Scientist: The target is a bacterial NFACT RNA-binding domain-containing protein, with this sequence: MMPEVFEYVLPGDWIVLAGKTDADNDRLSLKIAKSDDWWFHVRGMPGSHVILRAKKGVEPDRETLKRAAAIAAYHSKARNGGVVAVSCTQARYVSKPPGAKPGTVSIRKEIVLKVHPGIEER

The starting nanobody, numbered sequentially along its chain, is: QVQLVETGGGLVQPGGSLKLSCAASGSTSSISTMGWYRQAPGKQRELVATMSVTGLIVSEDSVKGRFTISRDNAKNTVYLQMNSLKPEDTAVYYCNAEDGDDPDLQYWGQGTQVTVSS

Structure prediction before any mutation:
């Protein structure tokens, strides 16, 4: 069953997916995302789970990671705010704790990116 | 304007358990993520575990399976259940709270000592 997502294409043809509901977020993060994909979520508040699809043999640069983080901030309670802290890790470090509610996960190897909410494709 | 008070530290033998608590008071309406950091003598402060208001957990590998973070949002209180304690867990444990509106604003407790020794 495919989750409902927003899809964005960033410079360099990077694909970003953002979940629409708590159930979509779980499926995106735990079933659809591949181990090397990058995962994003605003720190400490409600928001979409966002996946930046990995490319074989290519690492995203920091600007690409920040643009994906900005999309996560856009799909969050902080959409209309200033600078927002966004959690970033690889999907292999995202797991579902036993009994956790839909949309709630545990992560490891967190990197925090500070970004303005927004969508800048191309 | 936010005060954090840790309790529950102490001296325990290897293999023992402790439960830390941290209650926030003051202007708490903007608090988002709360959690625990620790600092052993001569080392830098390191993350142990944090939990957001919606239950998102960030944790370190070294405590996985032994420490459990939990939170009571109504009481603005975060807990750390520490099981199977080892001498290397000896440290001052600091409560931390992050502001949800200002990503540069954090609050820290004064810390509680945990000593694991035979």
């Amino acid at each position: 069953m495919m989750p409902e997502v927003f899809e964005y294409v960033l410079p360099g043809d990077w694909i970003v997916l953002a979940g629409k509901t708590d159930a979509d977020n779980d499926r995106l993060s735990l079933k659809i995302a591949k181990s090397d994909d990058w995962w994003f979520h605003v720190r400490g508040m409600p928001g979409s789970h966002v996946i930046l699809r990995a490319k074989k043999g290519v690492e995203p640069d920091r600007e690409t990671l920040k643009r994906a983080a900005a999309i996560a901030a856009y799909h969050s309670k902080a959409r209309n705010g200033g600078v927002v802290a966004v959690s970033c890790t690889q999907a292999r470090y995202v797991s579902k704790p036993p009994g956790a509610k839909p949309g709630t996960v545990s992560i490891r190897k967190e990197i925090v990116l500070k970004v303005h909410p927004g969508i800048e494709e191309r | 304007q936010v005060q954090l008070v840790e309790t529950g530290g102490g001296l325990v033998q290897p293999g023992g358990s402790l439960k830390l608590s941290c209650a926030a008071s003051g202007s708490t309406s903007s608090i988002s993520t709360m959690g625990w950091y620790r600092q052993a003598p001569g080392k830098q402060r390191e993350l142990v575990a944090t939990m957001s208001v919606t239950g998102l957990i960030v944790s370190e590998d070294s405590v996985k399976g032994r420490f459990t973070i939990s939170r009571d949002n109504a009481k603005n209180t975060v807990y750390l259940q520490m099981n199977s304690l080892k001498p290397e867990d000896t440290a001052v444990y600091y409560c931390n709270a992050e502001d949800g509106d200002d990503p540069d604003l954090q609050y820290w407790g004064q810390g509680t000592q945990v000593t694991v020794s035979s």

Colleague: Every structure and outcome here is computed, and none is measured in an experiment.

Scientist: What happens with Thr54Tyr, in the binder's CDR2 loop?

Colleague: It is a predicted loss against the starting design, which we keep. Thr54 rests on the target's Pro46 and makes a backbone hydrogen bond to its Thr104. With tyrosine, no reliable binding arrangement emerges, so the cause is unclear.

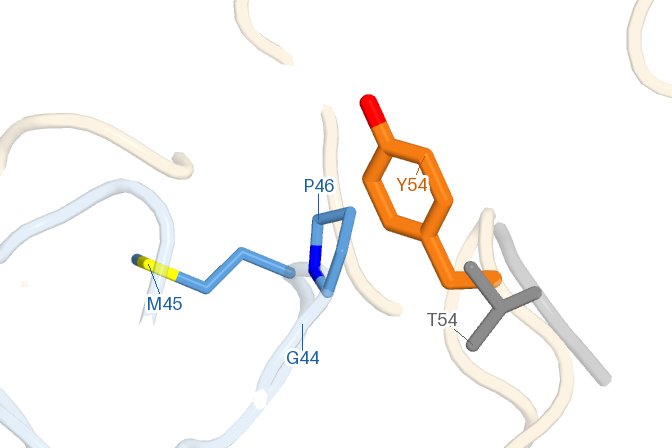
Thr54Tyr beside the target's Gly44, Met45 and Pro46, with the old side chain gray, the new one orange and target residues blue. In every panel, a dashed line is a polar contact in that particular model; the text counts only contacts that most of the models share.

Scientist: And Thr54Tyr together with Leu56Phe, also in CDR2?

Colleague: The pair is a predicted gain and becomes the best design so far. Tyr54 lies along the target's Gly44, Met45 and Pro46 and keeps the backbone bond to Thr104, although the binder's Ser52 eases away from Gly44. Leu56 touches the target's Trp39 and Val105, and Phe56 adds His41. Only Leu56Phe separates this candidate from the previous one, so it makes the difference here, probably because a flat ring suits those aromatic neighbors.

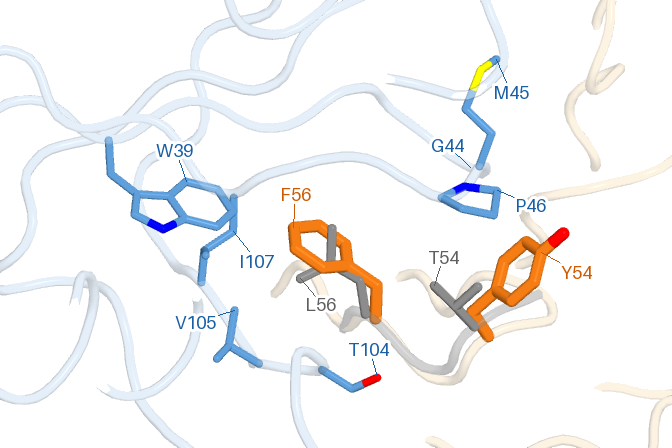
Leu56Phe and Thr54Tyr among the target's Trp39, Gly44, Met45, Pro46, Thr104, Val105 and Ile107.

Scientist: What about Ser52Tyr with Ser59Thr, in the same loop?

Colleague: They are expected to hurt badly, so neither is kept. Ser52 only grazes the target's Gly44, while Ser59 pairs backbone to backbone with the target's Ile107. The candidate has no dependable placement. Tyrosine may be too bulky at 52, but the two effects cannot be separated.

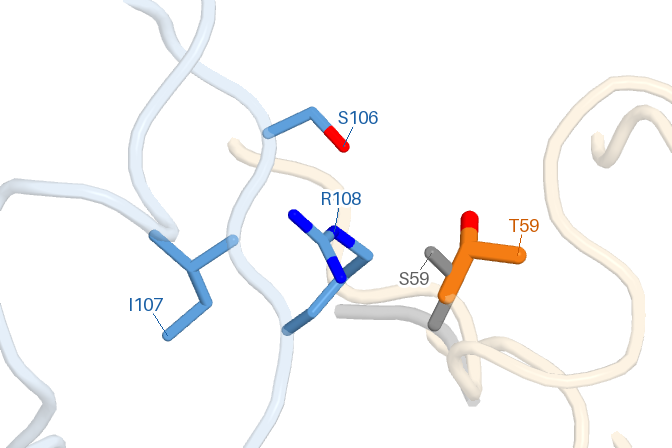
Ser59Thr near the target's Ser106, Ile107 and Arg108, with the variant laid onto the earlier design's pose.

Scientist: How does Tyr54Phe with Ser59Thr fare?

Colleague: It is expected to reduce affinity, and we set it aside. Thr59 preserves the backbone bond to the target's Ile107. Phe54 covers Gly44, Met45 and Pro46 as tyrosine does, but loses the bond to Thr104. That bond involves backbone, so a shift in the loop may matter more than the missing hydroxyl itself. Either substitution could be responsible.

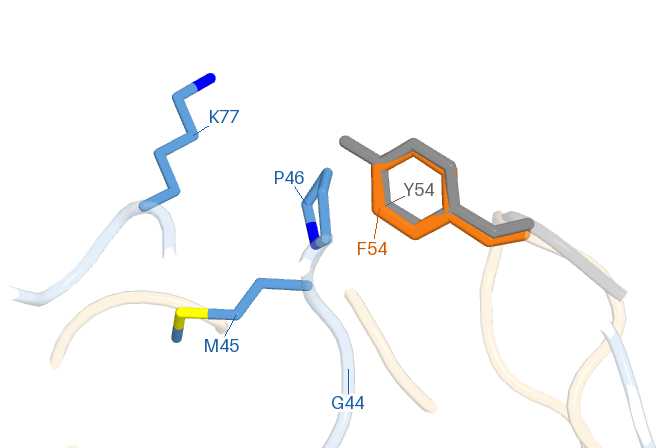
Tyr54Phe beside the target's Gly44, Met45, Pro46 and Lys77.

Scientist: Suppose we make Phe56Ile alone.

Colleague: That brings a large predicted loss, and Phe56 stays. Its ring nestles against the target's Trp39, His41 and Val105, whereas the isoleucine candidate cannot be positioned with confidence. Both side chains are hydrophobic, which suggests that this patch also cares about size and shape.

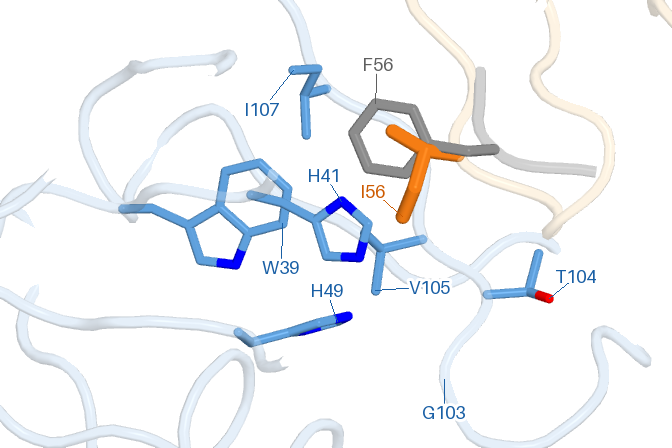
Phe56Ile amid the target's Trp39, His41, His49, Thr104, Val105 and Ile107.

Scientist: What comes of Thr50Ile, in CDR2, with Ser59Thr?

Colleague: The combination is expected to hurt considerably and is dropped. Thr50 just brushes the target's Arg43, and Ser59 bonds to the backbone of Ile107. The new complex is too uncertain to interpret. Every candidate carrying Ser59Thr so far has lost, but each has a second substitution, so threonine cannot be singled out.

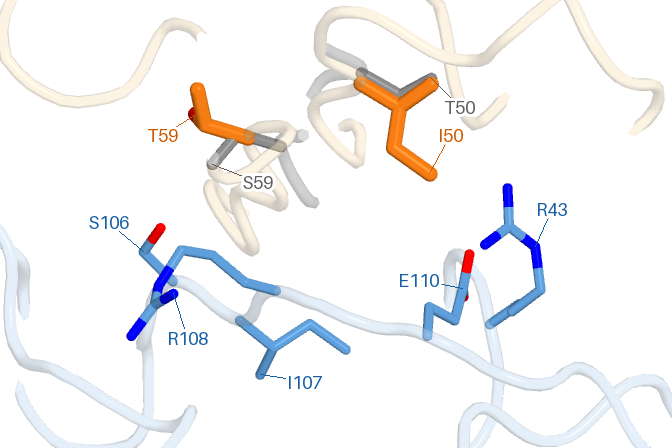
Ser59Thr and Thr50Ile near the target's Arg43, Ser106, Ile107, Arg108 and Glu110, with the variant laid onto the earlier design's pose.

Scientist: And Tyr54Met?

Colleague: Methionine is expected to enhance affinity, giving a new best design so far. It retains the packing on the target's Met45 and Pro46 and the backbone bond to Thr104, with less contact at Gly44. Since it adds no partners, my inference is that a flexible, nonpolar chain fits this loop more comfortably than a rigid ring.

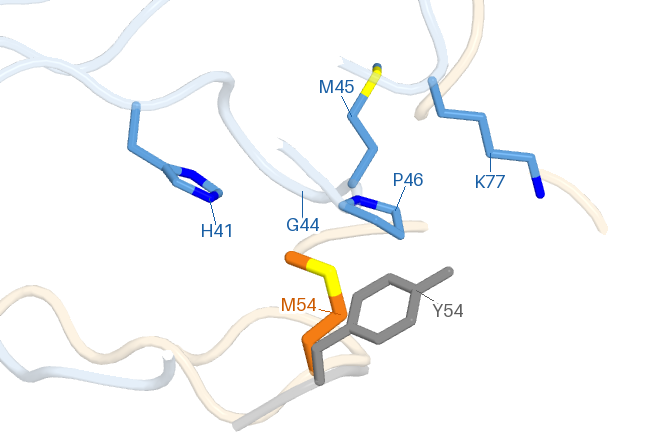
Tyr54Met beside the target's His41, Gly44, Met45, Pro46 and Lys77.

Scientist: What does the neighboring Gly55Ser do?

Colleague: The predicted loss is large, so glycine remains. Both residues make only glancing contact with the target's Thr104 and Val105, which leaves the result unexplained by contacts. Glycine can adopt backbone angles that strain other residues, and CDR2 may need that freedom between Met54 and Phe56.

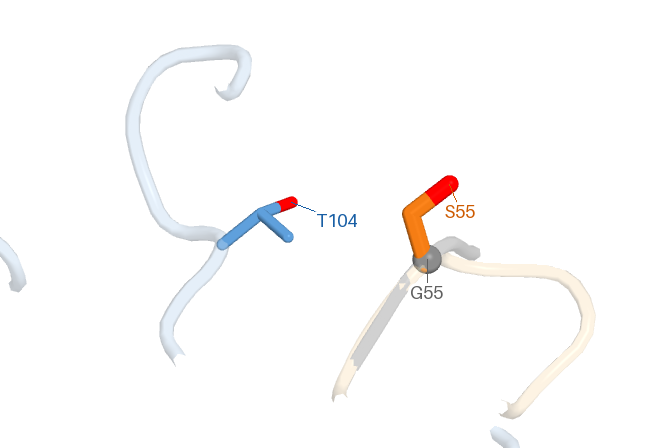
Gly55Ser next to the target's Thr104.

Scientist: In CDR3, how about Gly100Phe with Pro103Asn?

Colleague: Together they are expected to reduce affinity sharply, and both are discarded. Gly100 hardly reaches the target's Met45, while Phe100 packs against Met45 and Lys77. The binder's Pro103 skims Val83, Ala85 and Lys114, and Asn103 similarly skims Val83, Val84 and Ala85. The added packing does not account for a loss. Replacing both a glycine and a proline may upset the loop's preferred shape.

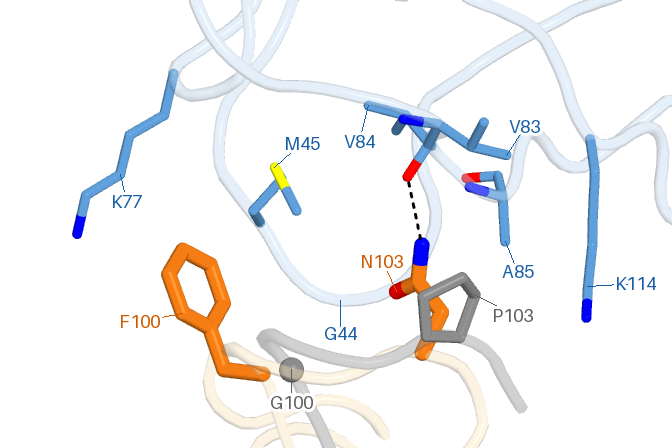
Pro103Asn and Gly100Phe near the target's Gly44, Met45, Lys77, Val83, Val84, Ala85 and Lys114.

Scientist: What is the outcome for Phe56Tyr with Ser59Arg?

Colleague: A heavy predicted loss, leaving the best design so far unchanged. Phe56 is at this point surrounded by the target's Trp39, His41, His49, Thr104 and Val105, and Ser59 holds the backbone of Ile107. No trustworthy arrangement is found for the candidate. The hydroxyl may lack room, or arginine may be repelled by the target's nearby Arg108, but both are guesses.

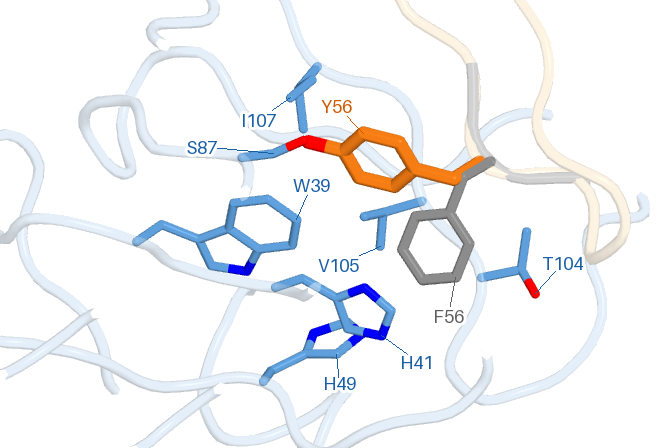
Phe56Tyr amid the target's Trp39, His41, His49, Thr104, Val105 and Ile107, with the variant laid onto the earlier design's pose.

Scientist: What about Ser32Asp, in CDR1?

Colleague: It is expected to hurt a great deal, so we keep serine. Both side chains sit against the target's Gly44, and the contacts offer no explanation. Possibly aspartate pays a price for shedding water beside a residue that cannot balance its charge.

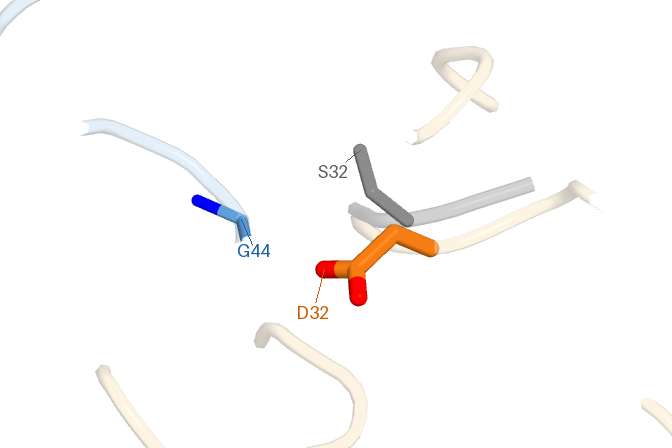
Ser32Asp against the target's Gly44.

Scientist: And Glu98Asp with Pro103Phe, both in CDR3?

Colleague: This candidate shows a large predicted loss and goes no further. Glu98 forms a salt bridge with the target's Arg43, while Pro103 lightly touches Val83, Ala85 and Lys114. Where the altered binder sits is uncertain. Aspartate keeps the charge but is a carbon shorter and might not reach Arg43, though phenylalanine could also be at fault.

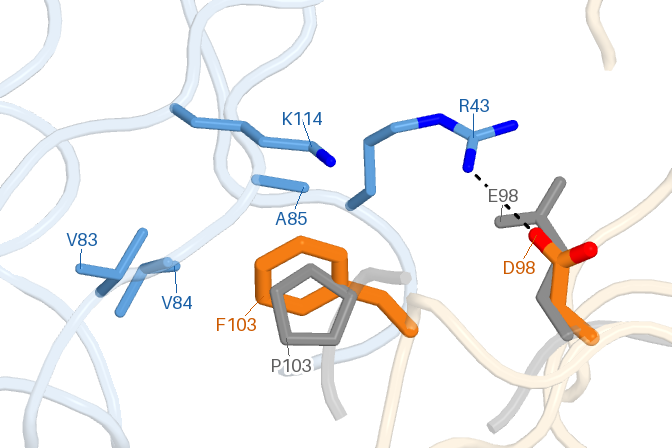
Pro103Phe and Glu98Asp near the target's Arg43, Val83, Val84, Ala85 and Lys114.

Scientist: What if Phe56Leu restores the original residue there?

Colleague: Affinity is expected to fall steeply, and phenylalanine is retained. The ring's contacts with the target's Trp39, His41, His49, Thr104 and Val105 give way to a complex with no convincing arrangement. As with isoleucine, a smaller aliphatic side chain seems to fill this site poorly.

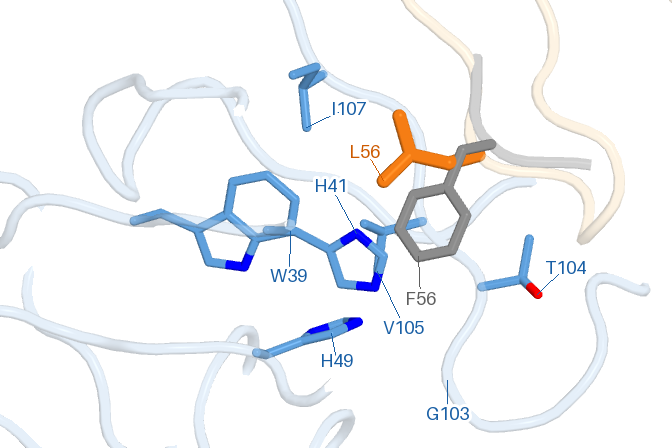
Phe56Leu amid the target's Trp39, His41, His49, Thr104, Val105 and Ile107.

Scientist: How do Thr33Ile in CDR1 and Pro103Ile in CDR3 work out?

Colleague: They give a large predicted gain, and both join the best design so far. Thr33 scarcely meets the target's Arg43 and Gly44, whereas Ile33 packs against both. Likewise, Ile103 turns proline's faint contacts into firm packing on the target's Val83 and Lys114. Arginine and lysine have hydrocarbon stems beneath their charged tips, so isoleucine plausibly buries nonpolar surface at both sites. Neither substitution appears alone, so the credit belongs to the pair.

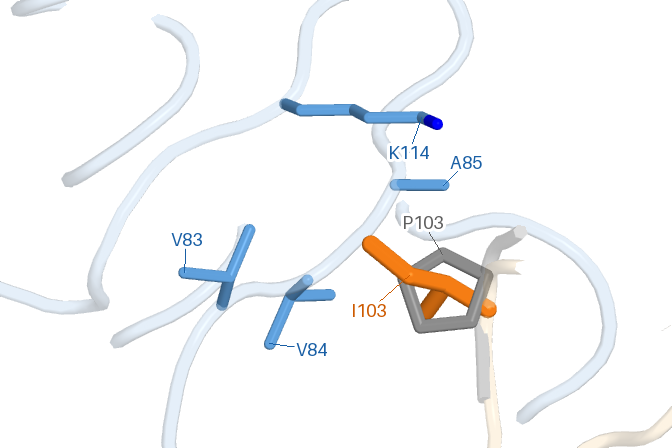
Pro103Ile beside the target's Val83, Val84, Ala85 and Lys114.

Scientist: What about Val58Tyr in CDR2 with Gly100Ile in CDR3?

Colleague: These are expected to hurt severely and are left out. Val58 tucks against the target's Ile107 and Glu110, and Gly100 sits at the fringe of Met45. With no reliable structure for the candidate, crowding by either larger side chain is only a possibility.

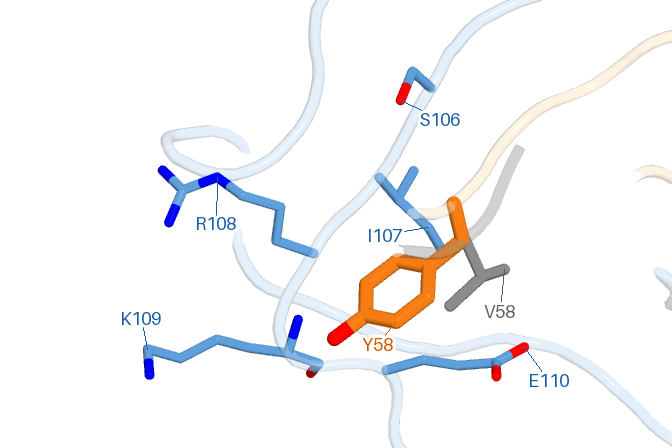
Val58Tyr near the target's Ser106, Ile107, Arg108, Lys109 and Glu110, with the variant laid onto the earlier design's pose.

Scientist: And Ile57Trp, in CDR2?

Colleague: It carries a large predicted loss, so Ile57 stays. Isoleucine packs on the target's Ser106 while its backbone bonds to both Val105 and Ile107, much like a strand in a sheet. Tryptophan adds packing on Pro97 and a hydrogen bond to Ser106, but gives up the backbone bond to Val105. That suggests the backbone pairing is worth more than the extra side-chain contacts.

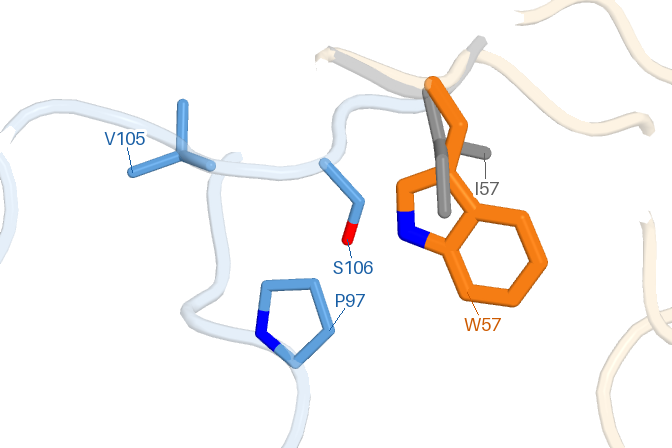
Ile57Trp beside the target's Pro97, Val105 and Ser106.

Scientist: What follows from Phe56Arg with Asp104Met, the latter in CDR3?

Colleague: A major predicted loss, and neither is adopted. The candidate cannot be placed reliably. It trades the ring lying on the target's Trp39, His41, Thr104 and Val105 for a charged side chain, and removes the acid that lets the binder's Asp104 form a salt bridge with the target's Lys114. Either change could be costly.

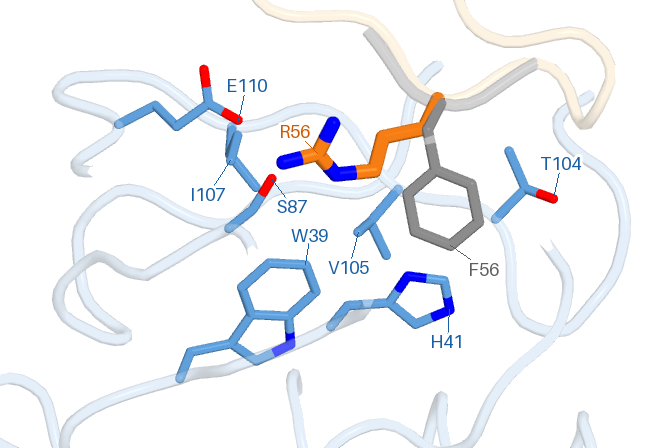
Phe56Arg amid the target's Trp39, His41, Thr104, Val105, Ile107 and Glu110, with the variant laid onto the earlier design's pose.

Scientist: How about Phe56Leu with Ile103Phe?

Colleague: That is expected to reduce affinity, so the best design so far stands. Leu56 keeps the target's Val105 but loses Trp39, His41 and Thr104. Phe103 packs on Val83 and Lys114, as isoleucine does, and adds Ala85. Leucine is the likelier cause, since it also hurts alone in an earlier design, but the effect of Phe103 remains unresolved.

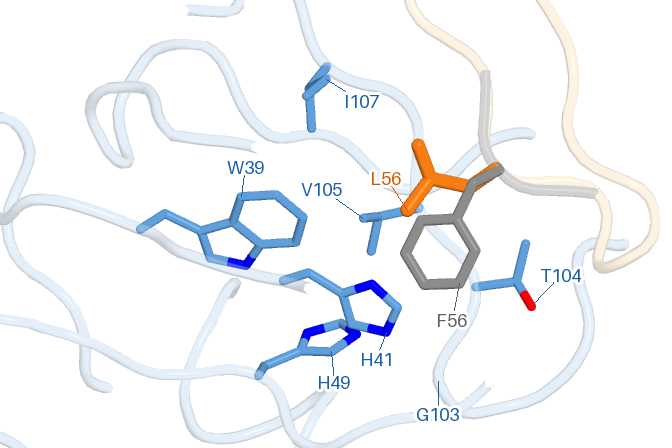
Phe56Leu amid the target's Trp39, His41, His49, Thr104, Val105 and Ile107.

Scientist: Which design is best overall?

Colleague: The one carrying Thr33Ile, Thr54Met, Leu56Phe and Pro103Ile, which has a confidently modelled interface and a large predicted gain over the start. Its sequence is: QVQLVETGGGLVQPGGSLKLSCAASGSTSSISIMGWYRQAPGKQRELVATMSVMGFIVSEDSVKGRFTISRDNAKNTVYLQMNSLKPEDTAVYYCNAEDGDDIDLQYWGQGTQVTVSS

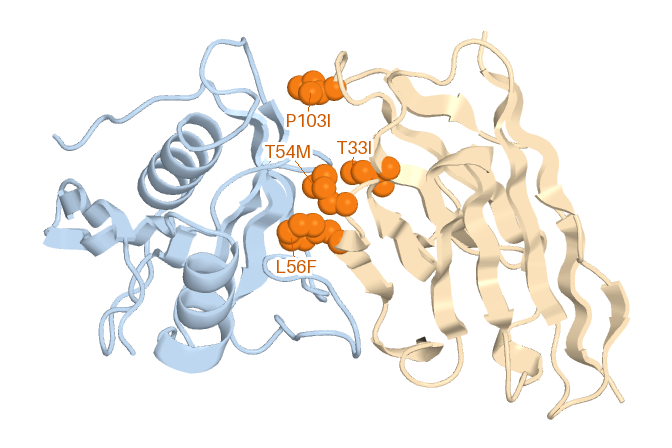
The whole final complex, with the target pale blue, the binder pale orange and the side chains that differ from the start as orange spheres.

Scientist: So what does this target want from a binder?

Colleague: The predictions favor an interface centered on CDR2. The binder's Phe56 supplies an aromatic ring for the target's Trp39, His41 and Val105, and flexible Met54 covers the Gly44 to Pro46 loop, with glycine between them at 55. The binder's Ile57 and Ser59 pair with the target's backbone at Val105 and Ile107, while compact Val58 packs alongside. Isoleucines at binder positions 33 and 103, favored as a pair, add hydrophobic packing.

Three binder acids complete the modelled interface: Glu98 faces the target's Arg43, Asp104 faces Lys114, and the framework's Asp61 faces Arg108 and Lys109, although none is probed on its own. The predictions argue against leucine or isoleucine at 56, serine at 55, aspartate at 32, and bulk at 57 that comes at the expense of backbone pairing.